Side-chain replacements in a minibinder for dTTP/UTP pyrophosphatase

The target is a dTTP/UTP pyrophosphatase from Gammaproteobacteria, an enzyme that hydrolyzes nucleoside triphosphates.

Target sequence: MNLVLASTSPRRKELLTHIGLGRSDFTFEQVAPDIDETPRSGELPRDYVQRLAAEKAQAGLALCSDMSQPAVLGSDTIVVLENEILGKPVDDADAKRVLRALSGRAHTVMTAVALANANHTAMRLVETLVRFCVLSDADIDAYVASQEPMDKAGSYGIQGLGGCFVESIDGSYSCVVGLPLVETRQLLSEAGII

Starting minibinder, 79 residues: SRARYLALAAERERNNAEYKVLNARRKAEGRATQAGIQEFKALLVKAKSLFKRSEDEVRHFARELIRKIMKAIREMEAQ

Predicted starting complex, target first:
């Protein structure tokens, strides 16, 4: 099977390169699926994130019609505080509002990963509890000014400057980054790719 | 309140329906038009208004709608 990443996220691309553990024969192509990410009425956060991961993988598979035996990896990451999904911010004010809401509290990061081929779609869902330290307004302003949060669910990235806000995690670090490596390797192994 | 929530949820449904119509028209036309760009910009104003007045699941919807509209406008203006 020929592995394809259905994502333009630099974080997911970088993480996926680690799956090969340095083997030169581990390679993959990329495609950029375009799906409707609108939540459905009454849809639970974990159902939403799994649906999006599957739809991205399936949309990516449709883009691979000229490829022999494509296996397409799709993923989606959401940040959940209480019952609210904190998506990517729409502007600086939204990012600041989200960071103030996360300050001094725990939240859940949910990442779903799906592997689709012609016959079926396999799925993994990973949930990680993340606790923020208390954030000052000055630190929130400085972080948003850096623009680092603007392409990230929950308005922060644990790998970058936003790592300064993460007091603890209970779960998978790579889940928080955007591609849970242990579970992704499980899917690829089950499909015979690794 | 419950009445406010129901009003915002109804506005969500209207905005979603309008997006679907505009997006279907954009795909059917196959190229950007100035009228199409202005229609998406008008919907963007509505989506931003909904976002500011909403919470929880309605706010998440509005956030995602704003991002989709902005992407569509960028793509159309790049033509």
């Amino acid at each position: 099977m020929n592995l394809v990443l259905a994502s333009t996220s630099p974080r997911r691309k970088e993480l996926l390169t680690h799956i090969g553990l340095g083997r030169s024969d581990f390679t993959f192509e990329q495609v950029a699926p375009d799906i409707d990410e609108t939540p459905r009425s009454g849809e639970l956060p974990r159902d939403y994130v799994q649906r999006l991961a599957a739809e991205k993988a399936q949309a990516g598979l449709a883009l691979c019609s000229d490829m022999s035996q494509p296996a397409v990896l799709g993923s989606d990451t959401i940040v959940v505080l209480e019952n609210e999904i904190l998506g990517k911010p729409v502007d600086d004010a939204d990012a600041k509002r989200v960071l103030r809401a996360l300050s001094g509290r725990a939240h859940t990061v949910m990442t779903a990963v799906a592997l689709a081929n012609a016959n079926h779609t396999a799925m993994r869902l990973v949930e990680t509890l993340v606790r923020f330290c208390v954030l000052s307004d000055a630190d929130i302003d400085a972080y948003v000014a850096s623009q680092e949060p603007m392409d990230k669910a929950g308005s922060y990235g644990i790998q970058g400057l936003g790592g300064c806000f993460v007091e603890s995690i209970d779960g998978s670090y790579s889940c928080v980054v955007g591609l849970p490596l242990v579970e992704t390797r499980q899917l690829l192994s089950e499909a015979g790719i690794i | 309140s419950r009445a406010r929530y129901l009003a915002l949820a109804a506005e969500r449904e209207r905005n979603n329906a309008e997006y679907k119509v505009l997006n279907a028209r954009r795909k059917a036309e196959g190229r950007a038009t100035q009228a199409g760009i202005q229609e998406f910009k008008a919907l963007l104003v509505k989506a931003k208004s909904l976002f500011k007045r909403s919470e929880d699941e309605v706010r998440h919807f509005a956030r995602e709608l704003i991002r989709k509209i902005m992407k569509a406008i960028r793509e159309m203006e790049a033509q």

The target site consists mostly of loops, including the stretches from Asp36 to Gly42 and Glu84 to Asp91, plus Met150 and Asp151. Helices contribute Tyr48, Ala93, Asp94 and Arg97.

All structures and binding outcomes here are computed and would need experiments to confirm them. Each variant is made from, and compared with, the working design, meaning the best binder so far.

Problem: What follows from changing arginine 12 to proline in the binder's first helix, with phenylalanine 61 to aspartate and isoleucine 66 to phenylalanine in its third?

Solution: The variant is less likely to bind, by the model, so the starting design stays. The original residues respectively graze target Ser41 and rest against Thr38 and Val90, while the variant has no reliable placement. Helix disruption by proline or lost packing could be responsible.

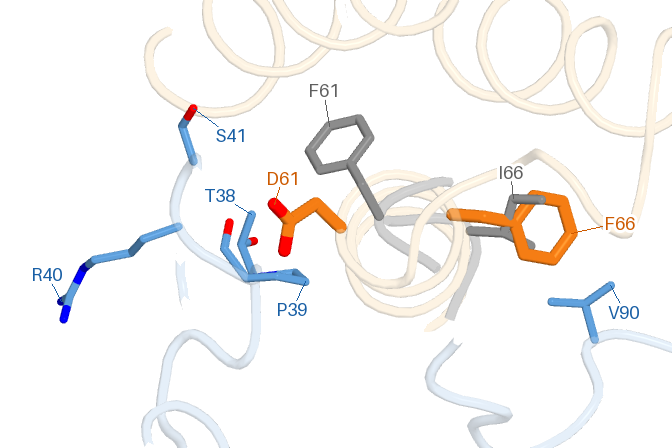
Phenylalanine 61 to aspartate and isoleucine 66 to phenylalanine, overlaid on the earlier pose near target Thr38 and Val90, with old side chains gray, new ones orange and target residues blue. The close-ups each come from a single predicted structure, whose polar contacts are dashed; only those that persist from model to model count as bonds in the text.

Problem: How does lysine 52 to tyrosine, in the second helix, affect the design?

Solution: Predicted binding becomes far more likely, and this becomes the working design. Lys52 has no steady partner, whereas Tyr52 hydrogen bonds to target Asp91 and the Asp94 backbone, probably anchoring the helix. The pose shifts: binder Lys48 gains a salt bridge and Glu57 and Arg63 gain hydrogen bonds, while Arg67 leaves target Lys88 and Pro89.

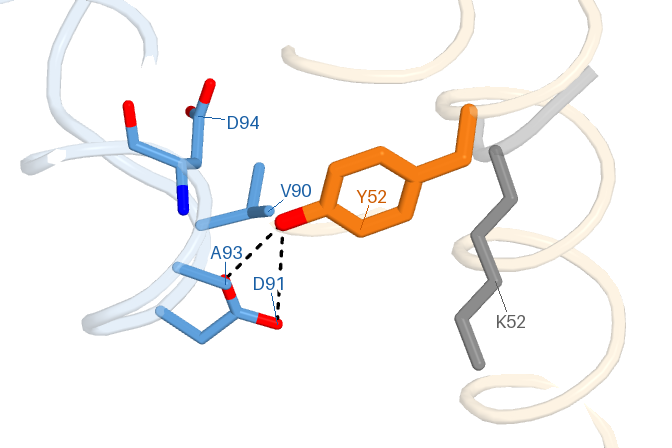
Lysine 52 to tyrosine, beside target Asp91 and Asp94.

Problem: What about lysine 48 to asparagine in the second helix, with glutamate 57 to aspartate in the third?

Solution: The model finds binding far less likely and settles on no dependable pose. In the working design, Lys48 pairs with target Asp91, and Glu57 meets target Ser41 and the Gly42 backbone. Both replacements are shorter and may fail to reach, and asparagine also lacks the positive charge.

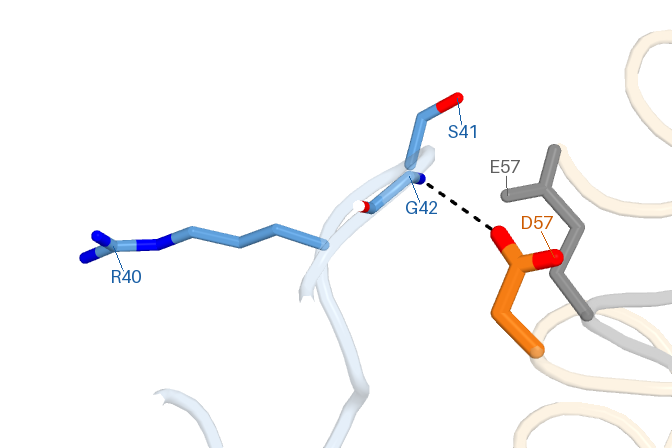
Glutamate 57 to aspartate, near target Ser41 and Gly42.

Problem: What comes of phenylalanine 51 to alanine in the second helix, with histidine 60 to leucine in the third?

Solution: This pair is far less likely to bind, by the model, and its position is uncertain. Phe51 had covered target Val90 and Asp94, and His60 had lain against target Pro39, Tyr48 and Ile85, hydrogen bonding to Tyr48. Losing the phenyl ring is a plausible cost, though this variant cannot separate the two effects.

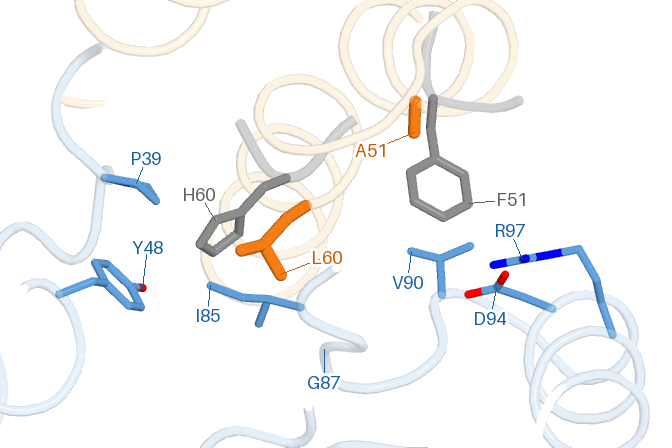
Histidine 60 to leucine and phenylalanine 51 to alanine, with target Pro39, Tyr48, Val90 and Asp94.

Problem: How do lysine 48 to arginine and phenylalanine 51 to leucine, both in the second helix, fare?

Solution: They lower the predicted likelihood of binding. Arg48 keeps the salt bridge to target Asp91, but Leu51 only brushes target Val90 and Asp94, suggesting that leucine fills this space less well. Binder Tyr52 and Arg63 also lose hydrogen bonds to the target backbone.

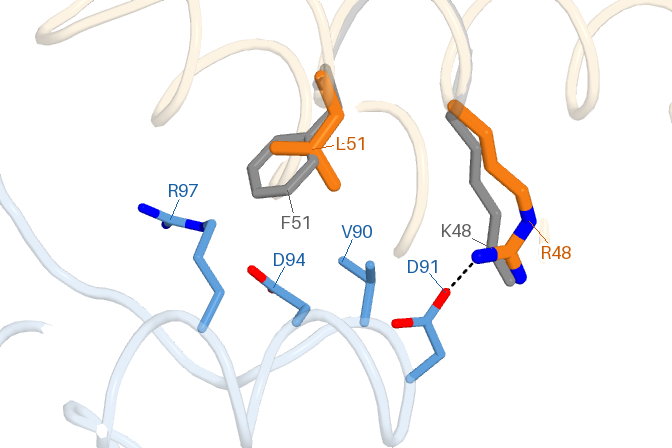
Phenylalanine 51 to leucine and lysine 48 to arginine, near target Val90, Asp91 and Asp94.

Problem: What does arginine 63 to lysine do in the third helix?

Solution: By the model, binding is less likely. Like arginine, lysine pairs with target Asp94 and hydrogen bonds to the Lys88 backbone, and it even adds contacts, so its own interactions do not explain the result. The cost may lie elsewhere, as binder Lys48 loses its salt bridge and Tyr52 its bond to the target backbone.

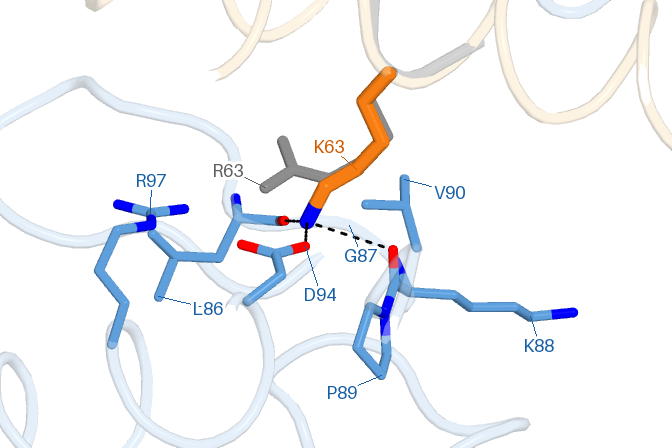
Arginine 63 to lysine, among target Leu86, Lys88 and Asp94.

Problem: What if lysine 48 to arginine accompanies two third-helix replacements, arginine 63 to proline and glutamate 64 to leucine?

Solution: Binding is predicted to be far less likely, with no trustworthy pose. The old residues had met target Asp91, Asp94 and Glu37, respectively. Proline cannot reproduce the Arg63 salt bridge and may distort the helix, although its effect is not isolated.

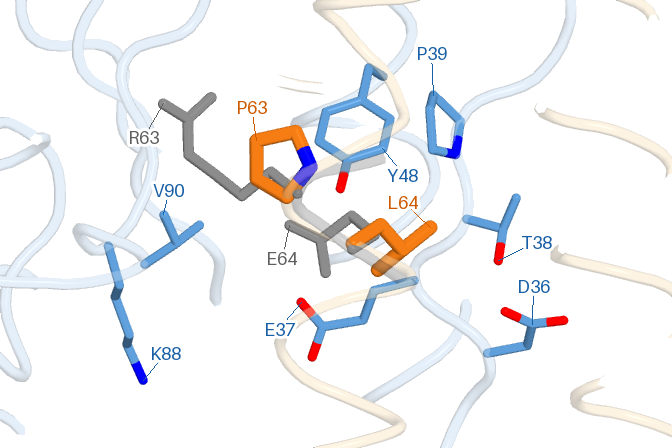
Arginine 63 to proline and glutamate 64 to leucine, overlaid on the earlier pose near target Glu37, Pro39 and Lys88.

Problem: How does the design respond to alanine 9 to lysine in the first helix and isoleucine 66 to alanine in the third?

Solution: It is more likely to bind, by the model, and both replacements carry forward. Position 9 has no lasting target contact either way, and Ala66 only skims target Val90, where isoleucine had packed. Binder Lys48 now leans on that valine, and Arg67 on target Lys88. The smaller residue may let neighbors settle, but the contacts give no clear explanation.

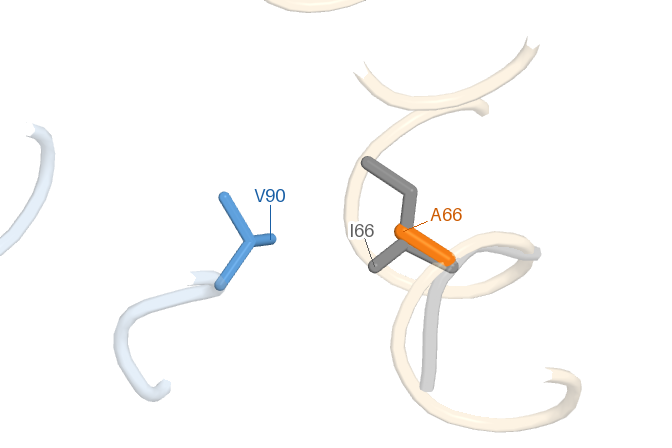
Isoleucine 66 to alanine, beside target Val90.

Problem: What results from histidine 60 to leucine, phenylalanine 61 to methionine and glutamate 64 to valine, all in the third helix?

Solution: The modelled likelihood of binding rises, and all three enter the working design. Leu60 retains the packing against target Pro39, Tyr48 and Ile85, as Met61 does against target Thr38 and Pro39. Val64 rests on target Glu37, plausibly relieving repulsion between two glutamates. Binder Tyr52 also gains packing, and Arg12 takes over from Lys68 in hydrogen bonding to target Thr38. No single replacement can be credited.

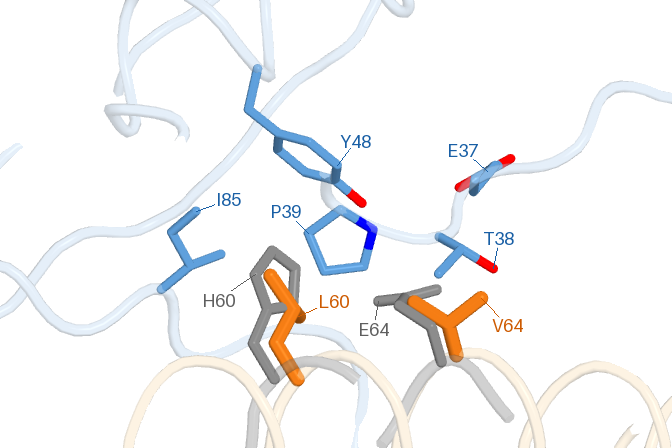
Histidine 60 to leucine and glutamate 64 to valine, with target Glu37, Pro39, Tyr48 and Ile85.

Problem: What about phenylalanine 51 to asparagine, methionine 61 to tyrosine and arginine 63 to leucine, across the second and third helices?

Solution: The model rates binding far less likely and cannot place the variant with confidence. Asparagine probably loses the ring's packing against target Val90, and leucine cannot form a salt bridge with target Asp94. Whether tyrosine fits where methionine met target Thr38 and Pro39 is unresolved.

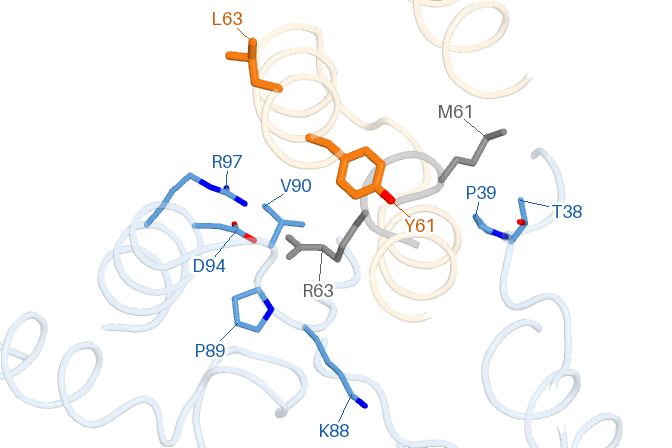
Arginine 63 to leucine and methionine 61 to tyrosine, overlaid on the earlier pose near target Thr38, Pro39 and Asp94.

Problem: How do alanine 10 to arginine and arginine 12 to tryptophan in the first helix combine with leucine 60 to valine in the third?

Solution: Predicted binding is about as likely as before, so the working design stays. Position 10 still has no steady partner. Trp12 trades a hydrogen bond with target Thr38 for packing, while Val60 keeps target Pro39 and Ile85 but loses Tyr48. These effects may be small or may cancel.

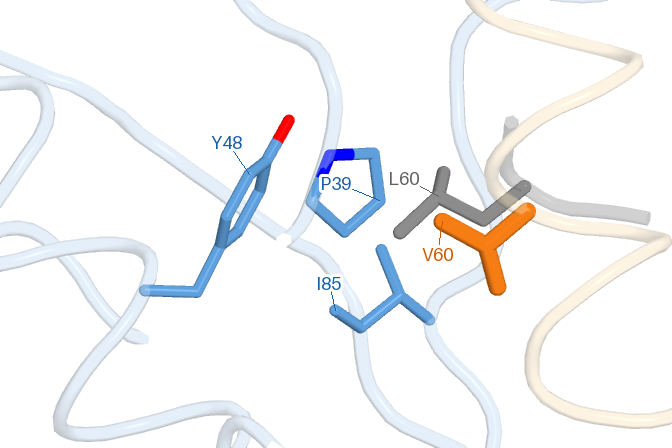
Leucine 60 to valine, near target Pro39, Tyr48 and Ile85.

Problem: What happens with one replacement per helix: arginine 12 to lysine, lysine 48 to isoleucine and arginine 59 to tyrosine?

Solution: The computed chance of binding falls sharply, and no reliable pose emerges. Lys48 and Arg59 had formed salt bridges with target Asp91 and Glu84, which neutral side chains cannot supply. That loss may contribute, as may disturbing the hydrogen bond from Arg12 to target Thr38.

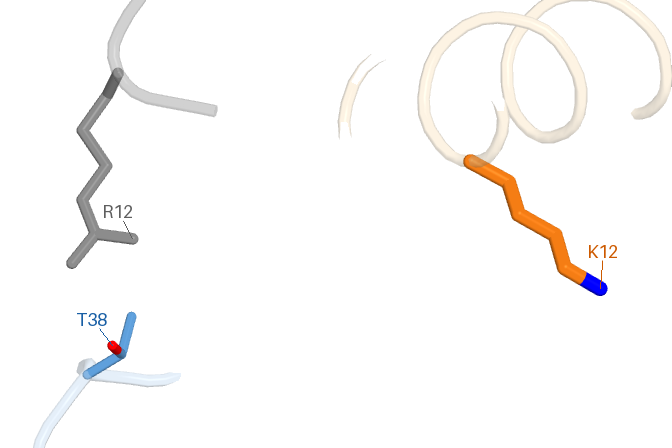
Arginine 12 to lysine, overlaid on the earlier pose beside target Thr38.

Problem: What is the effect of leucine 60 to valine with arginine 63 to tyrosine, in the third helix?

Solution: The variant is far less likely to bind, by the model. Tyr63 keeps the hydrogen bond to the target Lys88 backbone but loses the Asp94 salt bridge, and Val60 touches only target Pro39. A new salt bridge from binder Lys71 to target Asp34 apparently does not compensate. Since valine was tolerated in another combination, suspicion falls more on position 63.

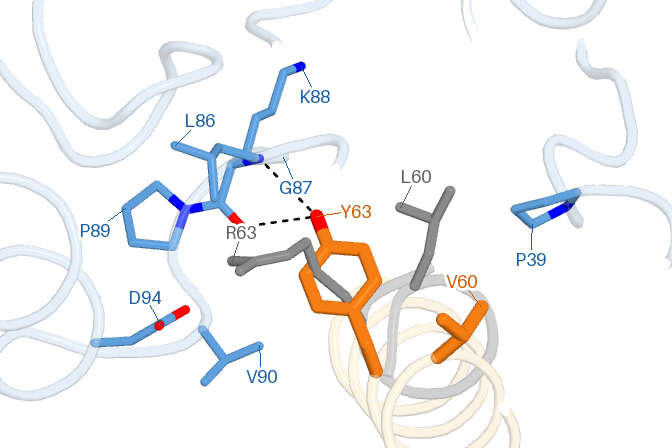
Arginine 63 to tyrosine and leucine 60 to valine, with target Pro39, Lys88 and Asp94.

Problem: How does tyrosine 52 to glutamate, in the second helix, fare?

Solution: It makes binding far less likely in the prediction. The ring's packing against target Val90 and Asp91 disappears, along with its hydrogen bonds. Glutamate instead puts a negative charge beside Asp91, which probably repels it. Binder Arg59 also loses its salt bridge to target Glu84.

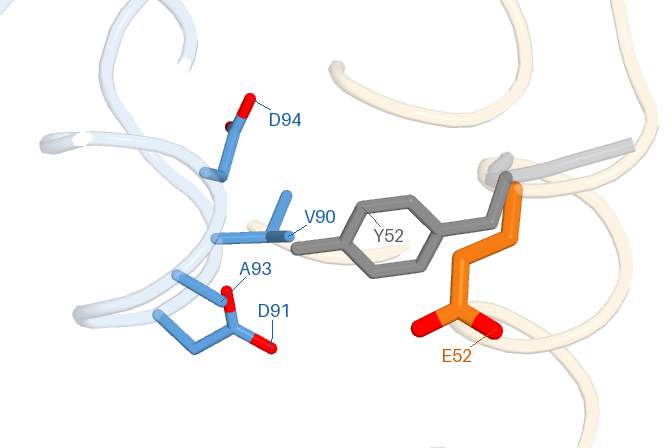
Tyrosine 52 to glutamate, near target Val90, Asp91 and Asp94.

Problem: What follows from arginine 67 to aspartate, in the third helix?

Solution: The model judges it less likely to bind. Aspartate turns a like-charge encounter with target Lys88 into a salt bridge, but gives up arginine's packing there and its hydrogen bonds to the target backbone at Pro89 and Met150. Reach and hydrogen bonding appear to outweigh charge matching here.

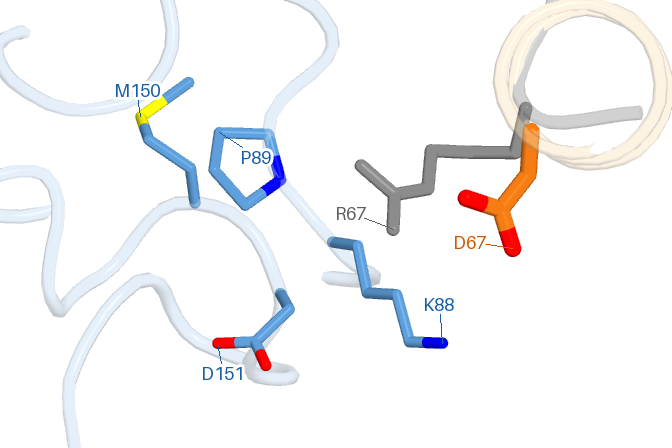
Arginine 67 to aspartate, near target Lys88, Pro89 and Met150.

The best design overall carries Lys9, Tyr52, Leu60, Met61, Val64 and Ala66. By the model, it is far more likely to bind than the start, and its interface is confidently predicted.

Final sequence: SRARYLALKAERERNNAEYKVLNARRKAEGRATQAGIQEFKALLVKAKSLFYRSEDEVRLMARVLARKIMKAIREMEAQ

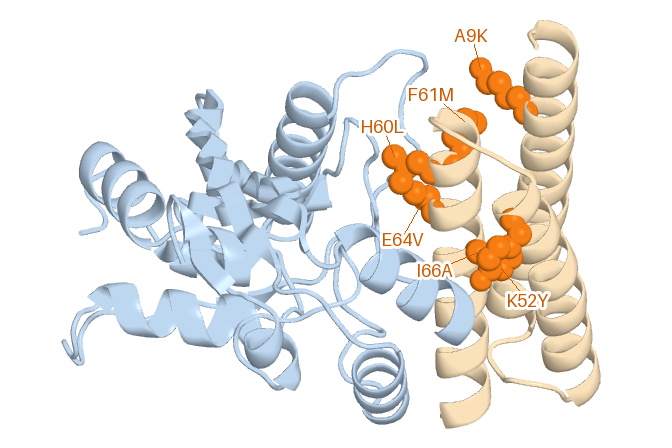
The final complex, with the target pale blue, the binder pale orange and side chains that differ from the start as orange spheres.

The predictions favor aromatic side chains at binder positions 51 and 52, against target Val90, Asp91 and Asp94, with the clearest evidence for the hydrogen-bonding Tyr52. They favor arginine at 63, where even lysine falls short, and at 67, where it reaches the target backbone. Combined replacements more tentatively support positive charges at 48 and 59, glutamate at 57, and hydrophobic residues at 60, 61 and 64 along target Glu37 to Pro39. They argue against acidic residues at 52 or 67, smaller side chains at 51, losing the salt bridge to target Asp94, and proline within the helices.